# A nanobody against ribosomal protein L7Ae

The target is a ribosomal protein of the L7Ae family, from Clostridia.

Target sequence: MKPDKVLSLLGLSKKAGKIESGNFCVEKAVKAGKAYLVLIANDASANTKKDIENMCSYYEVPWKFYGDKDSLGTAIGNEYRVCVALTDEGFAKAIEKLL

Starting nanobody, numbered sequentially along the chain: DVQLVESGGGLVQAGGSLRLSCAASGFTFSDYVMYWGRQAPGKGREWVSGILQSPGIIAYASSVKGRFTISRDNAKNTLYLQMNNLKPEDTALYYCAKLYYGHGQPYEYWGQGTQVTVSS

Here is the predicted structure of the unmutated complex.
Amino acid sequence: MKPDKVLSLLGLSKKAGKIESGNFCVEKAVKAGKAYLVLIANDASANTKKDIENMCSYYEVPWKFYGDKDSLGTAIGNEYRVCVALTDEGFAKAIEKLL
Amino acid sequence: DVQLVESGGGLVQAGGSLRLSCAASGFTFSDYVMYWGRQAPGKGREWVSGILQSPGIIAYASSVKGRFTISRDNAKNTLYLQMNNLKPEDTALYYCAKLYYGHGQPYEYWGQGTQVTVSS
Repeated sequence: MKPDKVLSLLGLSKKAGKIESGNFCVEKAVKAGKAYLVLIANDASANTKKDIENMCSYYEVPWKFYGDKDSLGTAIGNEYRVCVALTDEGFAKAIEKLL
Repeated sequence: DVQLVESGGGLVQAGGSLRLSCAASGFTFSDYVMYWGRQAPGKGREWVSGILQSPGIIAYASSVKGRFTISRDNAKNTLYLQMNNLKPEDTALYYCAKLYYGHGQPYEYWGQGTQVTVSS
């Protein structure tokens, strides 16, 4: 099975220091105007999904559902992550083109 | 078995150029993101540049942008790093790496590295 290109870009974004992960760090990045794209795990809780969606809409940050908590976490060398934020416009645009 | 073998390192004067190669085997090279990292004496490992499978989406660390060019030849299973306008601070062991995604498996695989030394 070929590696997932979105997850590959998340891994590269992590190596480049251009990704934040988890509710707190993603919220901080979005509110600081540093986030260019937020990905939300499909198996995040309904409350978590709603909170992140509302925040991103308010701050005008694009967001998409992608993968699950396991795949998002594994892509960046962690176990589980409900969400990630891309803090580089180039990585964010490249990922959006694959969605 | 995954093998990554770097070559092309050496001693070069500041302002000079080197081209590094990384020969890959043991996996379908064209399916994976590849990157170059480096480790200077007494320092931690630093990410340098990465390239997507194909077509290449390419990223560089700010310290090398405009001077280094990453590329890959999927037919030859080889990753390259063209290094121009080298500076003494570029002195490091340069290694290539394969990013891997799967449950319970290593996040990345490393080569042994090739030494680059830039003198004034």

All structures and binding effects described here are computed predictions, not measurements.

## L52Y and Y101F

In the starting binder, Leu52 of CDR2 rests against target Leu9, and Tyr101 of CDR3 against target Leu7 and Ala75. With both mutations, the variant is far more likely to bind, by the model, and becomes the running best.

The pose shifts. Tyr52 stays on Leu9, while Phe101 adds contact with target Ser8 and a hydrogen bond between its backbone and that of target Asp4. A broader side chain at 52 and a ring without a hydroxyl at 101 may each suit these largely nonpolar helical surfaces, but their effects cannot be separated here.

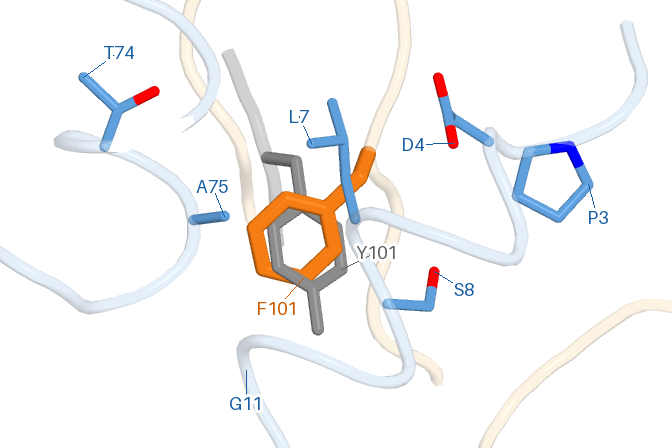
Y101F, with the old side chain in gray, the new in orange, and target residues including Asp4, Leu7, Ser8 and Ala75 in blue. Only one of the repeated predictions is pictured each time, with dashes for its possible hydrogen bonds; some don't hold up in repeat predictions, and the text doesn't count them.

## D31L and Y100F

Asp31 of CDR1 forms a salt bridge with target Lys5 and, like Tyr100 of CDR3, touches target Pro3. The variant ranks about level with the running best and is not kept. Leu31 lies against target Lys2 and Pro3, and Phe100 moves to target Met1, so new packing may offset the lost salt bridge.

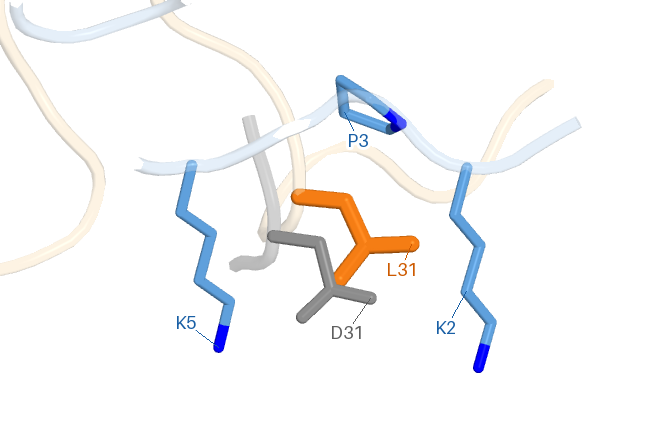
D31L beside target Lys2, Pro3 and Lys5.

## D31Y

Tyrosine now replaces binder Asp31, the partner of target Pro3 and Lys5. Predicted binding is essentially unchanged, and Asp31 stays. Like leucine, tyrosine meets target Lys2 and Pro3, which suggests that the salt bridge is replaceable.

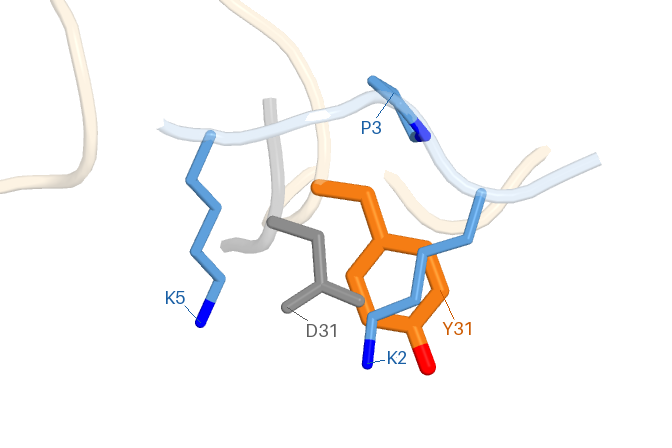
D31Y beside target Lys2, Pro3 and Lys5.

## Y52V and P106S

Binder Tyr52 covers target Leu9, and Pro106 of CDR3 sits against target Thr74. This variant ranks worse. Val52 still reaches Leu9, but Ser106 only grazes Thr74. Either mutation could reduce the nonpolar surface buried against the helices.

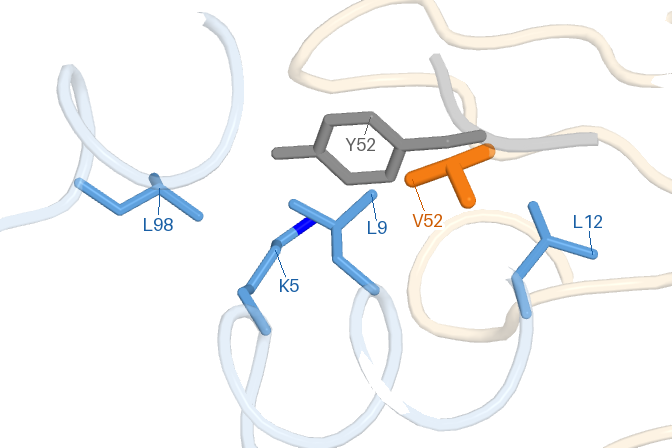
Y52V near target Leu9 and Leu12.

## D31L and Y32A

Next to Asp31 and its salt bridge to target Lys5, binder Tyr32 touches target Pro3 and hydrogen-bonds to the backbone of target Met1. Mutating both makes binding less likely, by the model. Ala32 makes no lasting contact, Leu31 holds only Pro3, and the pose shifts. Since D31L is tolerated alongside Y100F, the missing tyrosine is the likelier cause.

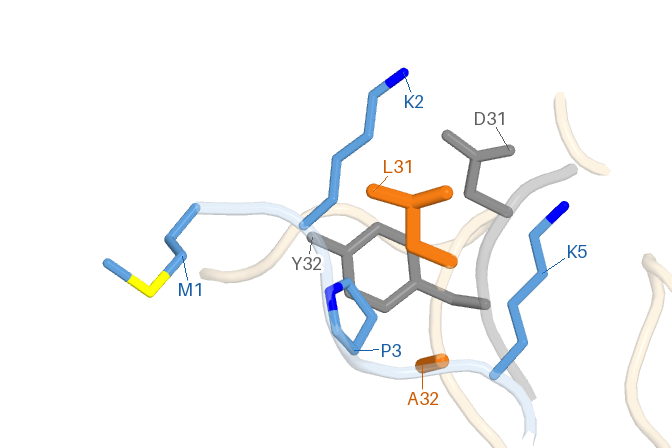
D31L and Y32A with target Met1, Lys2, Pro3 and Lys5.

## I57L and G102L

Ile57 of CDR2 lies on target Gly90, Phe91 and Ala94, while Gly102 of CDR3 merely brushes target Asp4. The variant ranks better, and both mutations enter the running best.

Leu57 retains Gly90 and Phe91, and Leu102 reaches target Met1 and Pro3. A plausible source of the gain is the new hydrophobic side chain against the target's N-terminal loop, where glycine has none to offer.

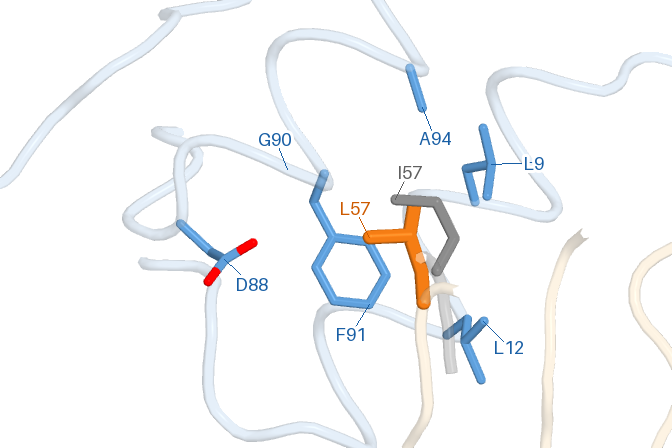
I57L near target Gly90, Phe91 and Ala94.

## L99G and H103G

In CDR3, Leu99 has marginal contact with target Ser8, and His103 leans on target Met1. The double glycine variant ranks worse. The Gly99 backbone hydrogen-bonds to Ser8, but binder Phe101 loses target Leu7 and Ser8, and binder Tyr32 loses target Pro3. The added glycines may leave the loop too flexible to seat Phe101.

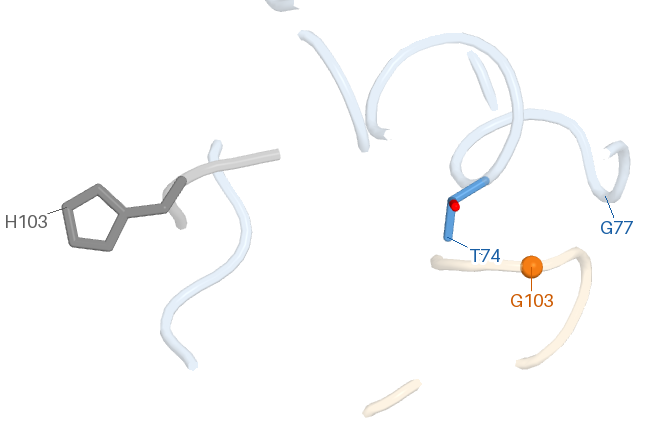
H103G near target Thr74 and Gly77, with the old binder laid onto the new pose.

## Y32V and I51Y

Binder Tyr32 rests on target Pro3, and Ile51 of CDR2 scarcely reaches target Leu12. By the model, this variant is less likely to bind. Val32 has no stable contact, and Tyr51 remains at the margin of Leu12. As with alanine, a short side chain at 32 probably cannot span the gap to the proline.

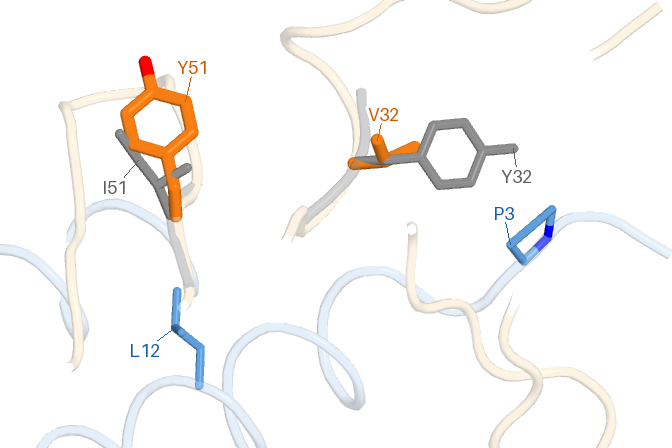
Y32V and I51Y with target Pro3 and Leu12.

## Y52L and F101Y

These mutations restore the starting residues at binder Tyr52, which touches target Leu9, and binder Phe101, which engages target Asp4, Leu7, Ser8 and Ala75. The variant ranks far worse. The model cannot place the binder reliably, so no new contacts can be read. The leucines at 57 and 102 apparently cannot compensate for the reverted pair.

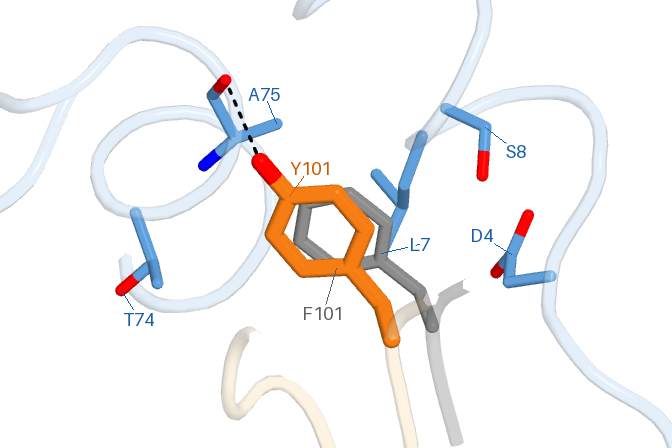
F101Y with target Asp4, Leu7, Ser8, Thr74 and Ala75.

## F29L and H103G

Phe29 of CDR1 has no persistent contact with the target, whereas binder His103 touches target Met1. The ranking hardly moves, and the running best stands. Leu29 also stays off the interface, Gly103 only skims Met1, and binder Asp31 loses its salt bridge to target Lys5. The mutations could both be neutral or could cancel.

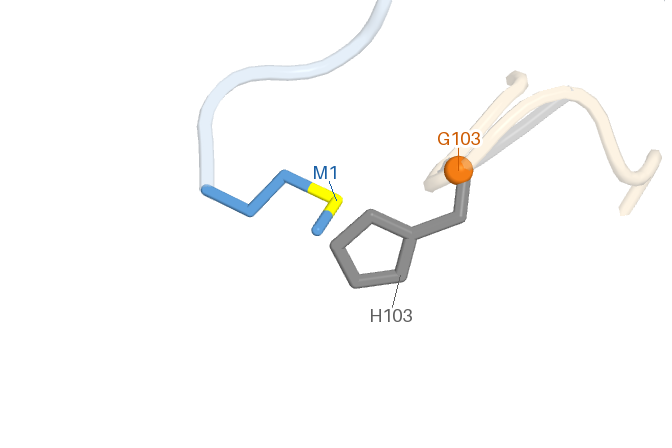
H103G beside target Met1.

## D31H

Histidine replaces binder Asp31, the charge partner of target Lys5. The variant is about as likely to bind, by the model, and is not kept. His31 touches Lys5 without a salt bridge, again suggesting that negative charge here matters little.

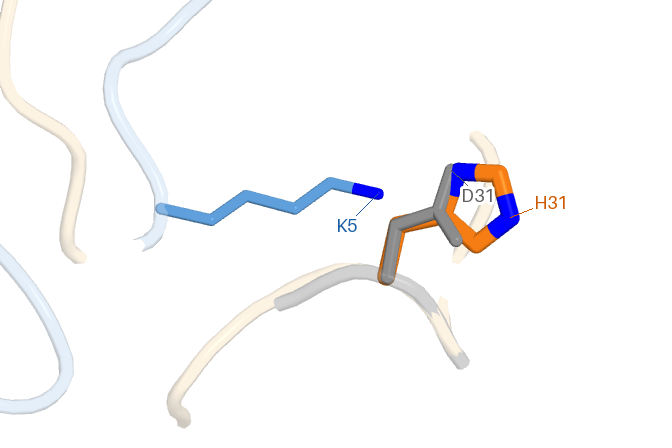
D31H beside target Lys5.

## H103G

Binder His103, which lies against target Met1, now becomes glycine with no other mutation. This variant ranks better and becomes the running best.

Gly103 has little contact with Met1, but binder Phe101 gains target Thr74, and binder Tyr35 gains target Lys15. Removing the side chain may let CDR3 settle closer to the helices. By inference, L99G and F29L mask this benefit in the earlier pairings.

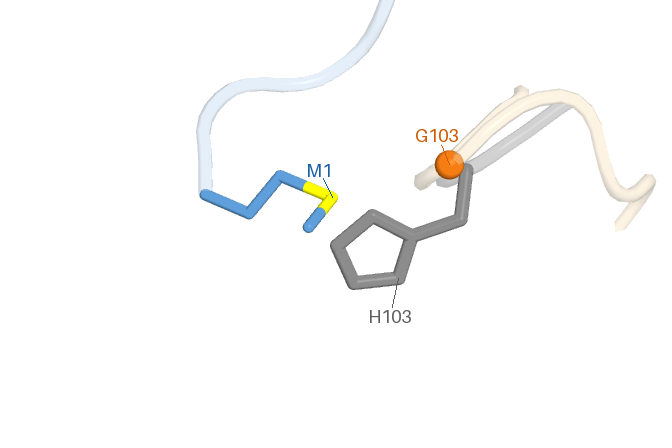
H103G next to target Met1.

## G104S

Gly104 of CDR3 lightly touches target Leu7, Ser71 and Thr74. Serine leaves the ranking about the same, so glycine stays. Ser104 makes firmer contact with Ser71, which seems to add little.

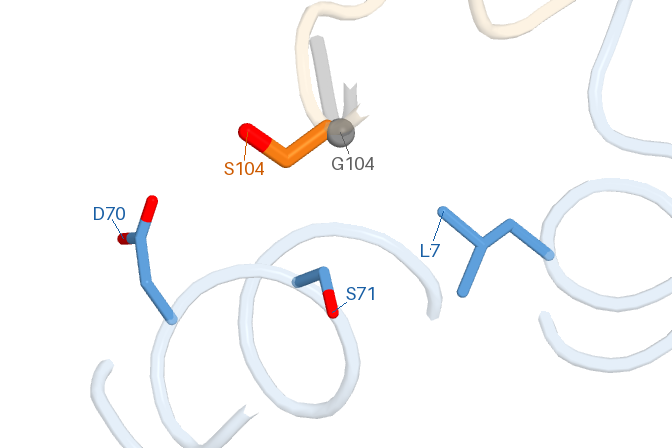
G104S near target Leu7, Asp70 and Ser71.

## Y52L and Y100F

Binder Tyr52 and Tyr100 lie against target Leu9 and Pro3, respectively. Replacing both makes the variant far less likely to bind, by the model, and no dependable pose emerges. Because Y100F is tolerated alongside D31L, suspicion falls mainly on Y52L. Hydrophobicity alone seems insufficient at 52.

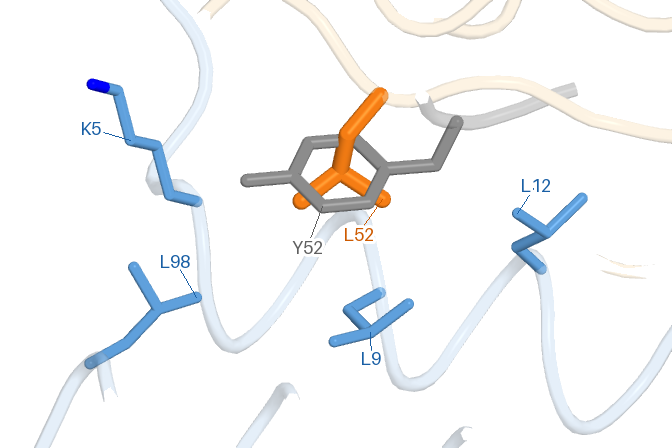
Y52L with target Lys5, Leu9, Leu12 and Leu98.

## Y52E and Y100F

The same binder tyrosines, on target Leu9 and Pro3, become glutamate and phenylalanine. The result ranks far worse. Phe100 keeps Pro3, but Glu52 makes only glancing contact with target Leu9, Leu12 and Ala94, and binder Tyr35 loses target Lys15. A carboxylate is costly to remove from water, and this nonpolar patch probably offers nothing in return.

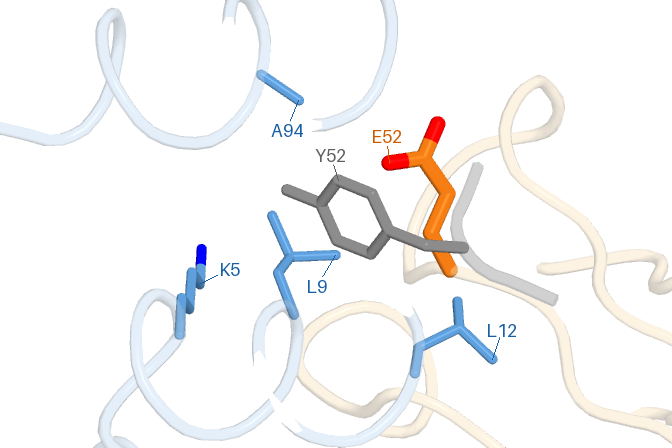
Y52E near target Leu9, Leu12 and Ala94.

## V33A and L102T

Val33 of CDR1 fits against target Ser8 and Leu12, while binder Leu102 spans target Met1, Lys2 and Pro3. With these smaller residues, binding is predicted to be far less likely. Ala33 loses regular contact, Thr102 just grazes Met1, and binder Asp31 and Tyr35 lose their packing against target Lys5 and Lys15. Lost hydrophobic bulk at either site could be responsible.

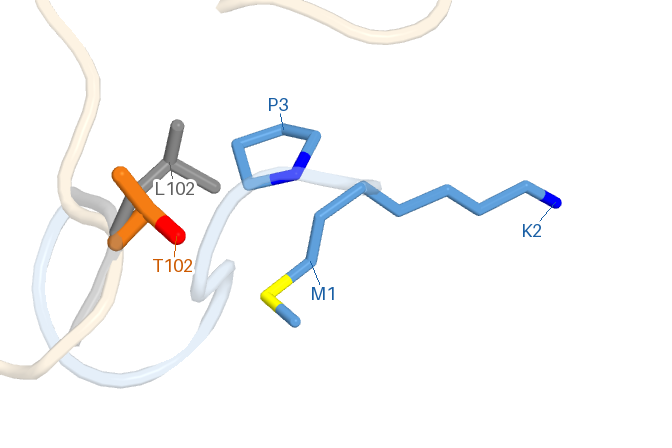
L102T beside target Met1, Lys2 and Pro3.

## A59F and F101Y

Ala59 of CDR2 meets target Lys15 and Ala16. Binder Phe101 sits among target Leu7, Ser8, Thr74 and Ala75, hydrogen-bonded to Asp4. The variant ranks far worse, and its placement is too uncertain to interpret. A ring at 59 might crowd the helix, or a hydroxyl at 101 might be buried without a partner.

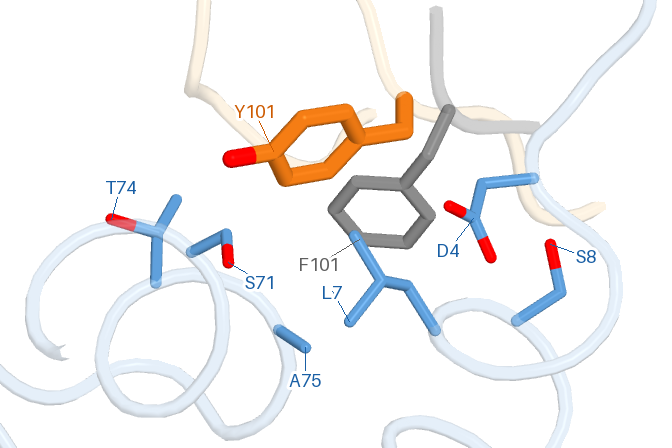
F101Y with target residues including Asp4, Leu7, Thr74 and Ala75.

## L57I

Binder Leu57, on target Gly90 and Phe91, returns to isoleucine. The two designs rank about equally, and Leu57 stays. Ile57 keeps both contacts and regains target Ala94. Since either isomer serves, G102L probably accounts for the earlier gain made together with I57L.

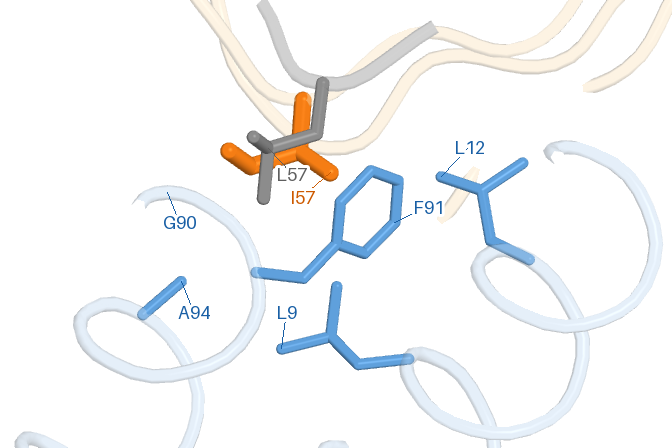
L57I near target Gly90, Phe91 and Ala94.

## F101I and G104Y

Binder Phe101 contacts target Asp4, Leu7, Ser8, Thr74 and Ala75, while binder Gly104 skims target Leu7, Ser71 and Thr74. This variant ranks worse. Ile101 preserves the backbone hydrogen bond, Leu7 and Ala75, but loses Ser8 and Thr74. Tyr104 lies against Leu7 and Ser71, and binder Leu102 loses target Pro3. Isoleucine may fill the site less fully, or the bulky tyrosine may displace the loop.

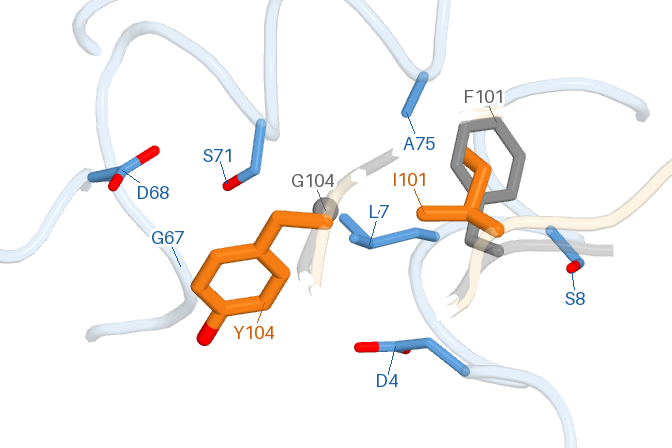
F101I and G104Y near target Asp4, Leu7, Ser8, Ser71 and Ala75.

## L52Y, I57L, Y101F, G102L and H103G

The overall best design carries these five mutations. It ranks far better than the starting nanobody, and its interface is predicted with confidence.

Final sequence: DVQLVESGGGLVQAGGSLRLSCAASGFTFSDYVMYWGRQAPGKGREWVSGIYQSPGLIAYASSVKGRFTISRDNAKNTLYLQMNNLKPEDTALYYCAKLYFLGGQPYEYWGQGTQVTVSS

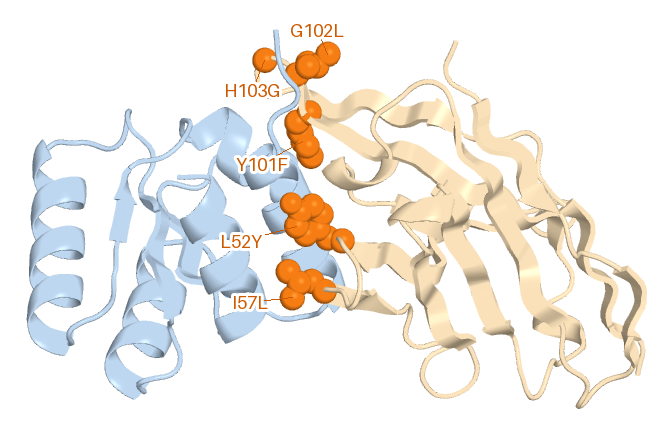
The whole final complex, with the target pale blue, the binder pale orange, and side chains that differ from the start as orange spheres.

## What this target wants from a binder

The predictions favor aromatic side chains against the target's helices: binder Tyr52 on target Leu9, and binder Phe101 among target Leu7, Ser8, Thr74 and Ala75, with a backbone hydrogen bond to Asp4. This pair brings the largest gain, though neither member is tested alone.

At the target's N-terminal loop, they favor side chains large enough to reach Pro3, notably binder Leu102 and Tyr32, with glycine preferred to histidine at 103. Supporting nonpolar contact comes from binder Val33 on target Ser8 and Leu12, binder Pro106 on target Thr74, and leucine or isoleucine at 57 on target Gly90 and Phe91. Binder position 31 accepts varied side chains, with or without a salt bridge.

The predictions argue against glutamate or an aliphatic residue at binder position 52, tyrosine at 101, and short side chains at 32. On thinner evidence, each from a single double mutant, they also disfavor shrinking 33 and 102 together, glycine at 99, and a bulky ring at 59.